Scientist: The target is a carrier domain-containing protein from Acetobacteraceae.

Target sequence: MRPSLSAIASIIRHMLCDGSLAITADTQFADLPGWDDMDLMRIVDEAECHFDVQFNLTEFDRLATVGDLLLAAVSKQVLAAA

Starting binder, an 83-residue minibinder: PREEILAEAEAFVATVDPSESPESIRKRGLFVAFVPSRARVLAEMRAEGLSPNRDRRERARRLEEQAKTMLDFIRPLVAAKLQ

The two are predicted to dock like this:
Amino acid sequence: MRPSLSAIASIIRHMLCDGSLAITADTQFADLPGWDDMDLMRIVDEAECHFDVQFNLTEFDRLATVGDLLLAAVSKQVLAAA
Amino acid sequence: PREEILAEAEAFVATVDPSESPESIRKRGLFVAFVPSRARVLAEMRAEGLSPNRDRRERARRLEEQAKTMLDFIRPLVAAKLQ
Repeated sequence: MRPSLSAIASIIRHMLCDGSLAITADTQFADLPGWDDMDLMRIVDEAECHFDVQFNLTEFDRLATVGDLLLAAVSKQVLAAA
Repeated sequence: PREEILAEAEAFVATVDPSESPESIRKRGLFVAFVPSRARVLAEMRAEGLSPNRDRRERARRLEEQAKTMLDFIRPLVAAKLQ
């Protein structure tokens, strides 16, 4: 599956059970309603499965916004072909 | 796998330096709870004939259980080390 903002937003809305969430690339994970650290793990696991990628610690550490996850997934998927 | 999770938590705590920022410790701890727990969950599901990529709810449930167990070990051990 190709990474996209809409795909990531769909994952997040499903995970938090709130289909009305306004999500953009600038949305910070910490600002999402009811967010805790386990939510980051849950979203990352779902994205890794959905996009068939695996993130390392450096990539994980840099995830602060939805856009960060999108860029990391795009970059990782391109590199995984190598 | 409570004994393995505790051993992994202790190994992580051994790497914690009091000069390290609390944010760095928290983020590294989450990753350390995530990666070994995921590997174990995937292996367990495959051994049981389940598909980790198709049985996503069960994978998520198992992953949360093991990662939470590890974080529950990590937090008090880090607090004790840093006082």

What is the site like?

Colleague: It is mostly helical. The target offers nonpolar M38, L40, M41, V44, L57 and F60, acidic D37, D45, E46, E48 and D61, and basic R42. The binder faces them with its second and third helices. All structures and mutation effects here come from computational predictions, not measurements.

Scientist: What does R26I do to binding?

Colleague: Nothing notable; predicted binding holds steady. On binder helix 2, R26 forms a salt bridge with target D37, which isoleucine only grazes. That bridge seems dispensable. The starting design remains the running best.

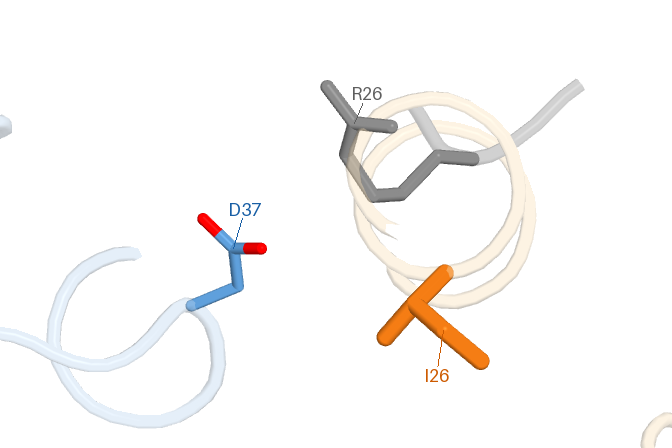
R26I beside target D37, with the old side chain gray, the new one orange and target residues blue. Only one of the repeated predictions is pictured each time, with dashes for its possible hydrogen bonds; a bond that most other predictions lack is treated as absent in the text.

Scientist: Does E64D represent an improvement?

Colleague: Yes, a predicted improvement. On helix 3, the shorter aspartate keeps the salt bridge to target R42 but leaves target M38, while binder R28 gains contact with target L57. A shorter side chain may fit here more comfortably. E64D is carried forward.

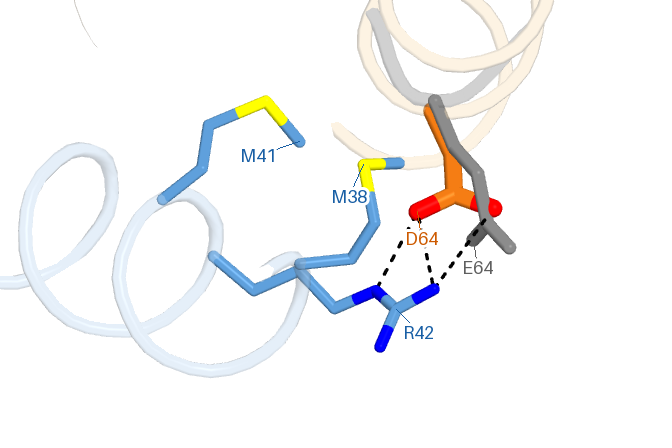
E64D with target M38, M41 and R42.

Scientist: Is L30F an improvement or a regression over the running best?

Colleague: A predicted regression. L30, on helix 2, rests against target D37, L40 and F60. Phenylalanine keeps D37 and reaches M38, but loses L40 and F60. The rigid ring probably fits that nonpolar patch less well, so leucine stays.

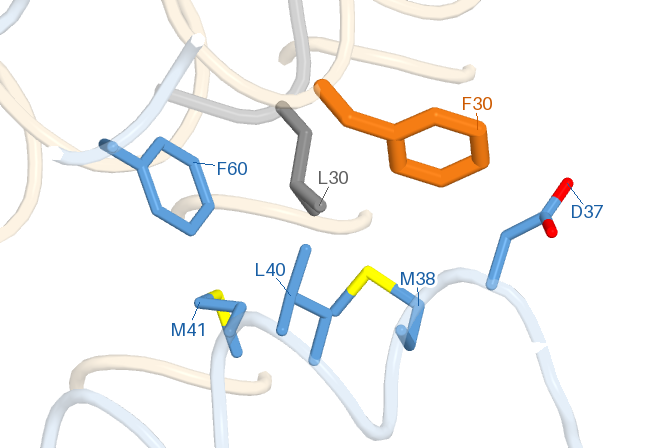
L30F with target D37, M38, L40, M41 and F60.

Scientist: Should K68L count as a downgrade or an upgrade?

Colleague: A downgrade, as modelled. Both side chains lie against target M38 from helix 3, so the contacts offer little explanation. Lysine's charge may suit this largely acidic target.

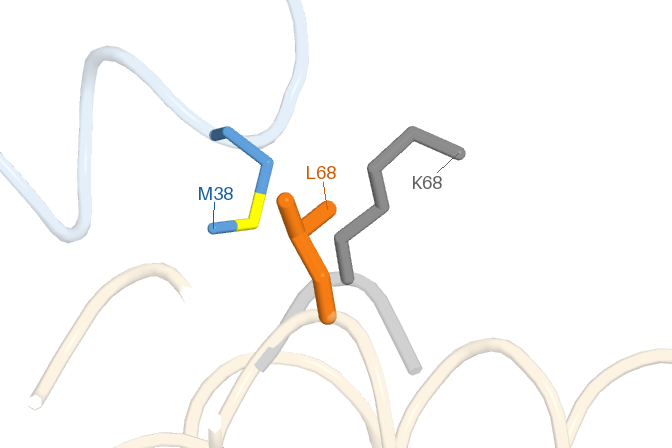
K68L beside target M38.

Scientist: How does K68M look for binding?

Colleague: Poor; predicted binding deteriorates. Methionine is long and flexible like lysine, and also touches target M38. Both uncharged replacements fall short, which hints that the charge matters. K68 stays.

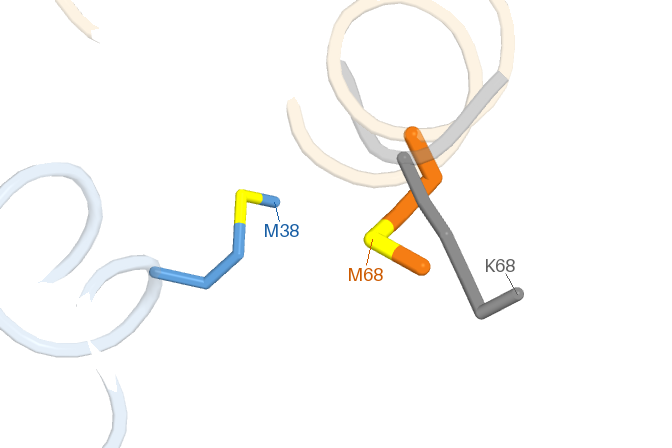
K68M beside target M38.

Scientist: Compared with the running best, does R59F improve binding?

Colleague: No, predicted binding declines sharply. R59, on helix 3, makes a salt bridge with target D45. Phenylalanine cannot pair with an acid, and the variant has no reliable placement on the target. That suggests the arginine is an anchor, and it is kept.

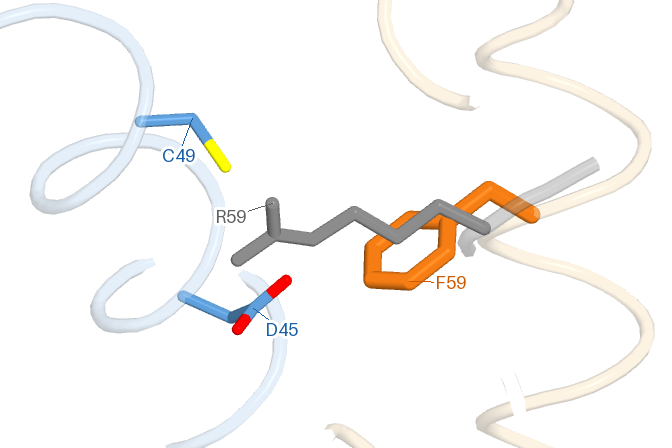
R59F with target D45 and C49.

Scientist: What does D64S do to binding?

Colleague: Little, by prediction. Serine replaces the salt bridge to target R42 with a hydrogen bond. A short polar group apparently suffices, even without charge. The running best retains D64.

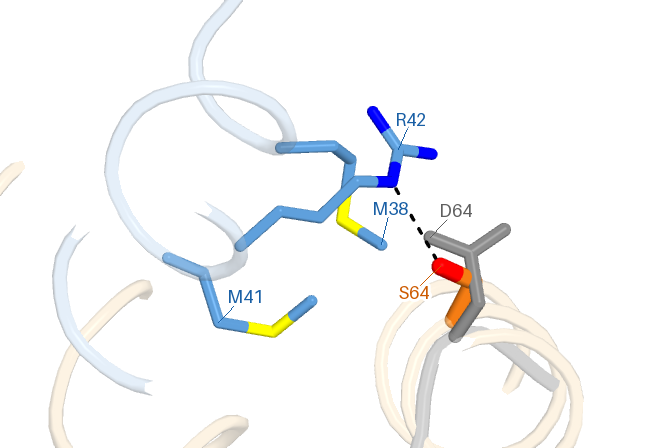
D64S with target M38, M41 and R42.

Scientist: Is L63K an improvement?

Colleague: No, a large predicted regression. Binder L63, on helix 3, sits against target M41 and D45. Lysine gains a salt bridge to D45 but loses M41, while binder F34 loses target V44 and D45 and shifts toward M38 and R42. A charge here probably disrupts the nonpolar packing by more than the bridge repays. Leucine stays.

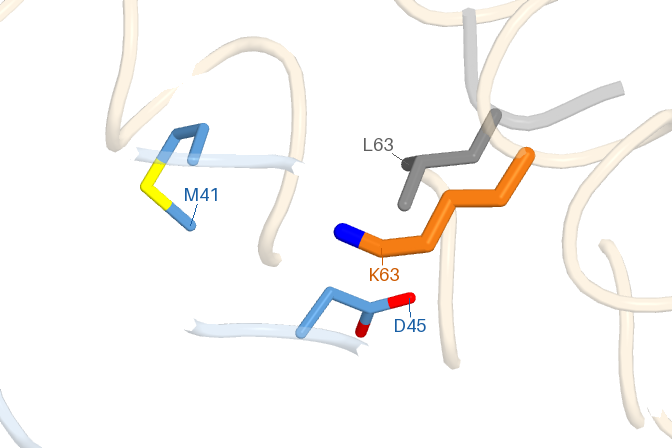
L63K with target M41 and D45.

Scientist: Is R38L an improvement or a regression?

Colleague: A severe regression in the predictions. Binder R38, on helix 2, pairs with target E48. Leucine cannot form that salt bridge, and no dependable bound arrangement emerges. This looks like another charged anchor, so R38 stays.

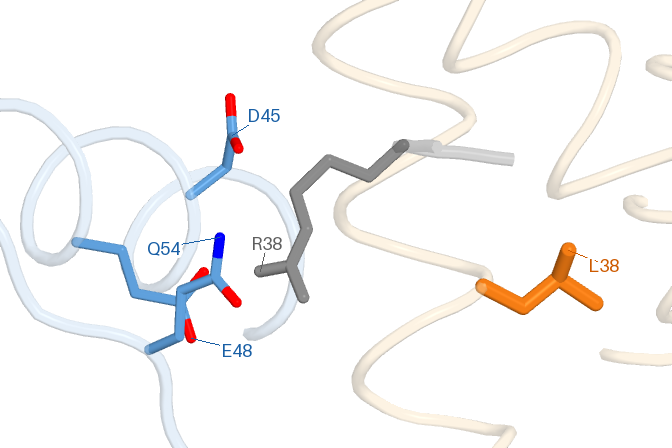
R38L, laid onto the earlier design's pose, with target D45, E48 and Q54.

Scientist: Should F34L be considered a downgrade or an upgrade?

Colleague: A predicted upgrade. From helix 2, F34 contacts target M41, V44, D45 and E48. Leucine keeps only the nonpolar pair, M41 and V44, and binder R59 gains a salt bridge to target E46 and contact with C49. Although some packing is lost elsewhere, removing the ring may let the charged groups settle better. F34L joins E64D in the running best.

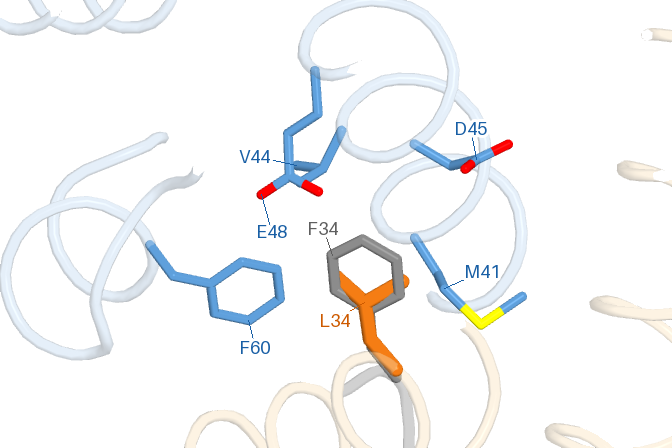
F34L with target M41, V44, D45, E48 and F60.

Scientist: How does R38K look?

Colleague: Unremarkable, with predicted binding unchanged. By now binder R38 bridges both target D45 and E48. Lysine keeps both bridges and adds a hydrogen bond to D45's backbone. Set against the leucine result, this suggests that positive charge is what counts. Arginine is retained.

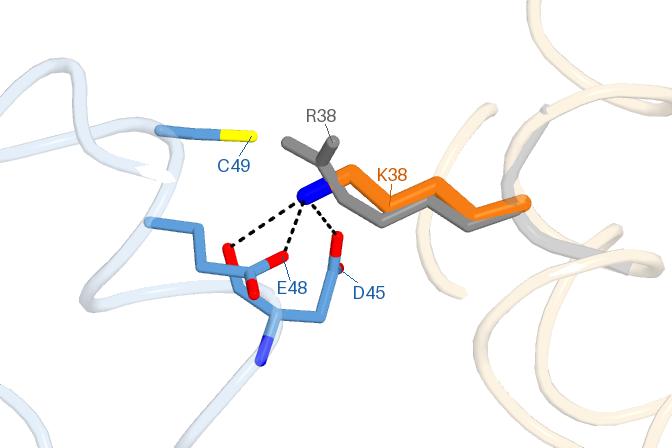
R38K with target D45, E48 and C49.

Scientist: Does A67L improve binding over the running best?

Colleague: Yes, predicted binding improves greatly. On helix 3, alanine touches only target M41, whereas leucine reaches both M38 and M41. It probably fills spare room against these flexible methionines and buries more nonpolar surface. A67L is carried forward.

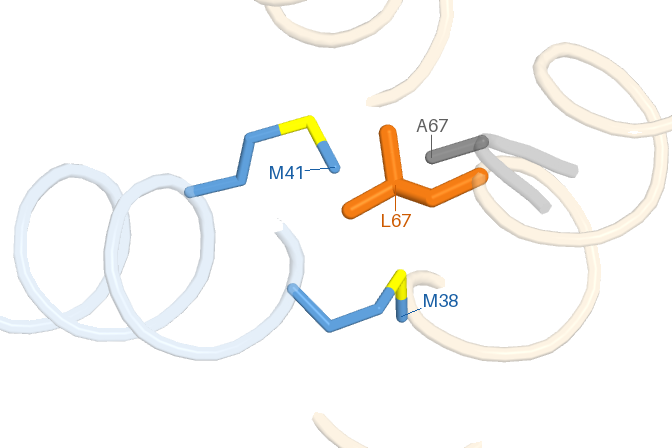
A67L with target M38 and M41.

Scientist: What does L34W do to binding?

Colleague: It weakens predicted binding substantially. Tryptophan keeps target M41 and V44 and adds D45, but binder R26, K27 and R38 lose packing against target D37, L40 and D45, respectively. The bulk may push helix 2 out of place, consistent with leucine also beating phenylalanine. L34 stays.

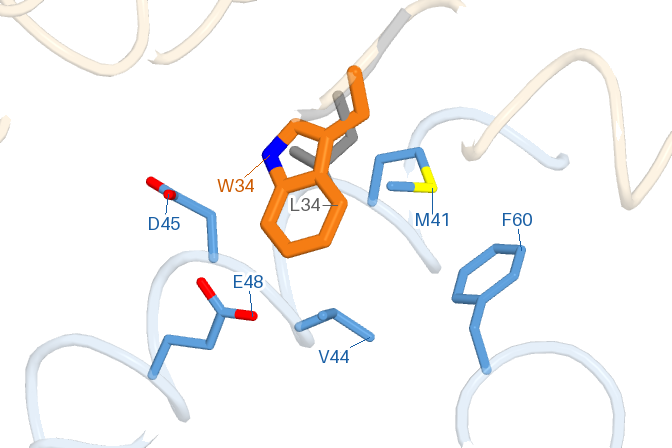
L34W with target M41, V44, D45, E48 and F60.

Scientist: Does K27R represent an improvement?

Colleague: No; predicted binding is neither better nor worse. K27, on helix 2, lies against target L40 and F60 and hydrogen-bonds to D61's backbone. Arginine trades the F60 packing for extra backbone hydrogen bonds to target F60 and L63. The changes seem to cancel, and lysine stays.

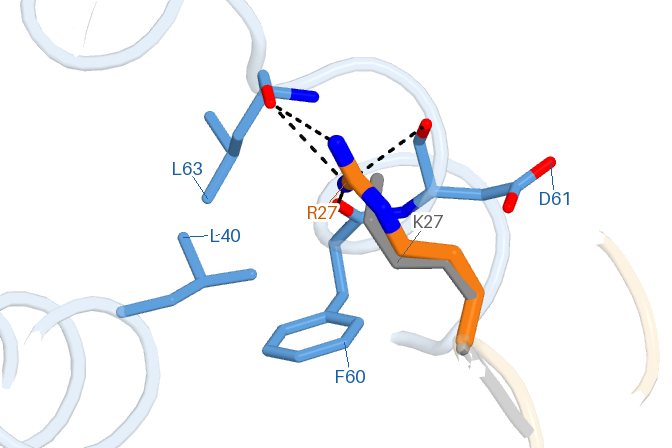
K27R with target L40, F60, D61 and L63.

Scientist: Is R59E an improvement or a regression?

Colleague: A large predicted regression. Binder R59 now bridges target D45 and E46 and touches C49. With glutamate, the complex cannot be modelled with confidence. Repulsion from those acids is plausible, but neutral phenylalanine fares very badly too, so losing arginine may be enough. R59 stays.

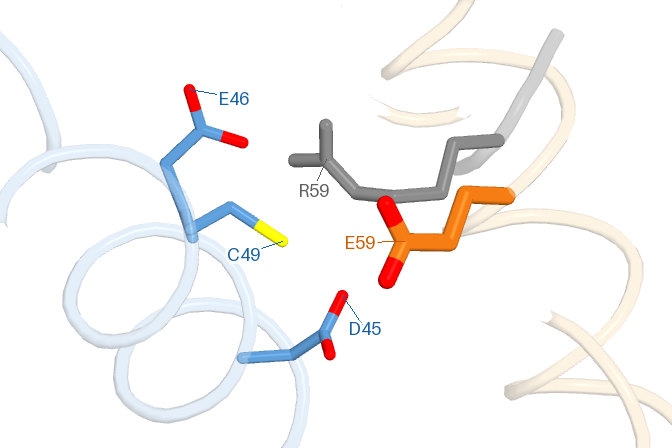
R59E with target D45, E46 and C49.

Scientist: Should R26N count as a downgrade or an upgrade?

Colleague: Essentially a lateral move, as computed. Asparagine offers target D37 a hydrogen bond in place of the salt bridge and packing. As with isoleucine, the position appears tolerant. The running best keeps R26.

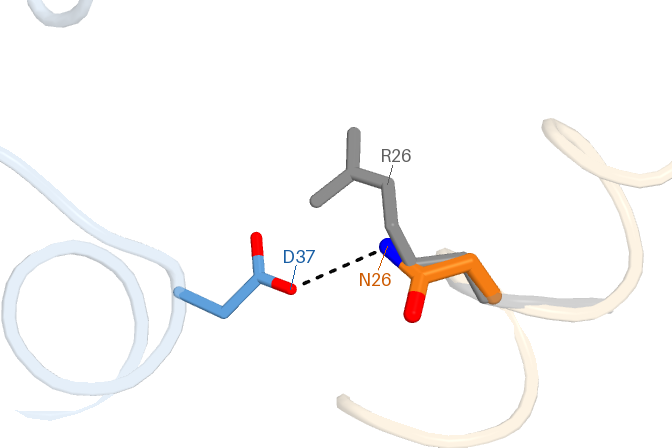
R26N beside target D37.

Scientist: How does S21P look?

Colleague: Predicted binding is about the same. The position is in a binder loop, and neither residue makes lasting contact with the target. Proline restricts the backbone, but with no apparent effect on the interface. Serine stays.

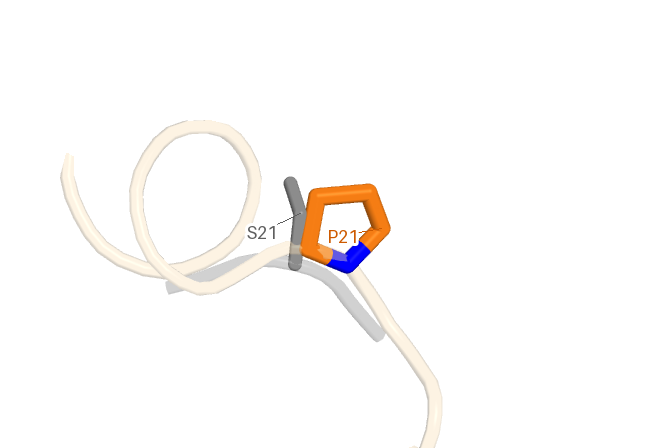
S21P, with no target residue close enough to be drawn.

Scientist: Which design is best overall?

Colleague: F34L/E64D/A67L. It is predicted to bind far better than the start, with a confidently modelled interface, and A67L provides the largest step.

Final sequence: PREEILAEAEAFVATVDPSESPESIRKRGLFVALVPSRARVLAEMRAEGLSPNRDRRERARRLDEQLKTMLDFIRPLVAAKLQ

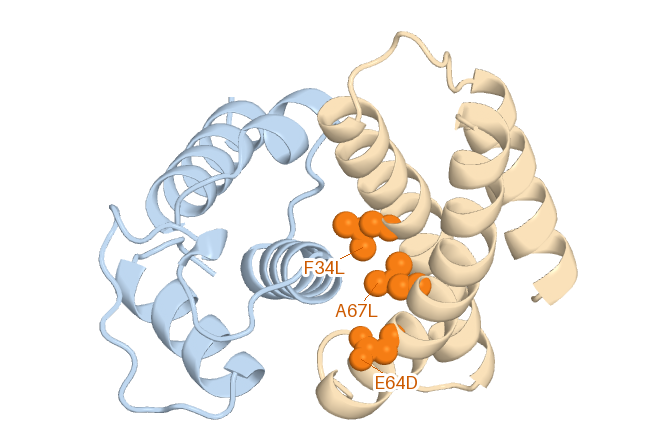
The whole final complex, with the target pale blue, the binder pale orange and side chains that differ from the start as orange spheres.

Scientist: So what does this target want from a binder?

Colleague: The predictions favor a snug nonpolar center flanked by positive charge. Leucines at binder positions 30, 34 and 67 cover target M38, M41, V44 and F60, and position 63 prefers leucine to lysine. Binder F31 also lies against target L57 and F60, though it is untested.

Against target D45, E46 and E48, the predictions favor arginine at binder position 59 and arginine or lysine at 38. Binder position 64 suits a short polar residue facing target R42, position 27 takes either lysine or arginine, and 68 does best with lysine, for unclear reasons. Positions 21 and 26 tolerate the changes tried.

They disfavor aromatic rings at binder positions 30 and 34, lysine at 63 even when it gains a salt bridge, and above all the loss of positive charge at 38 or 59.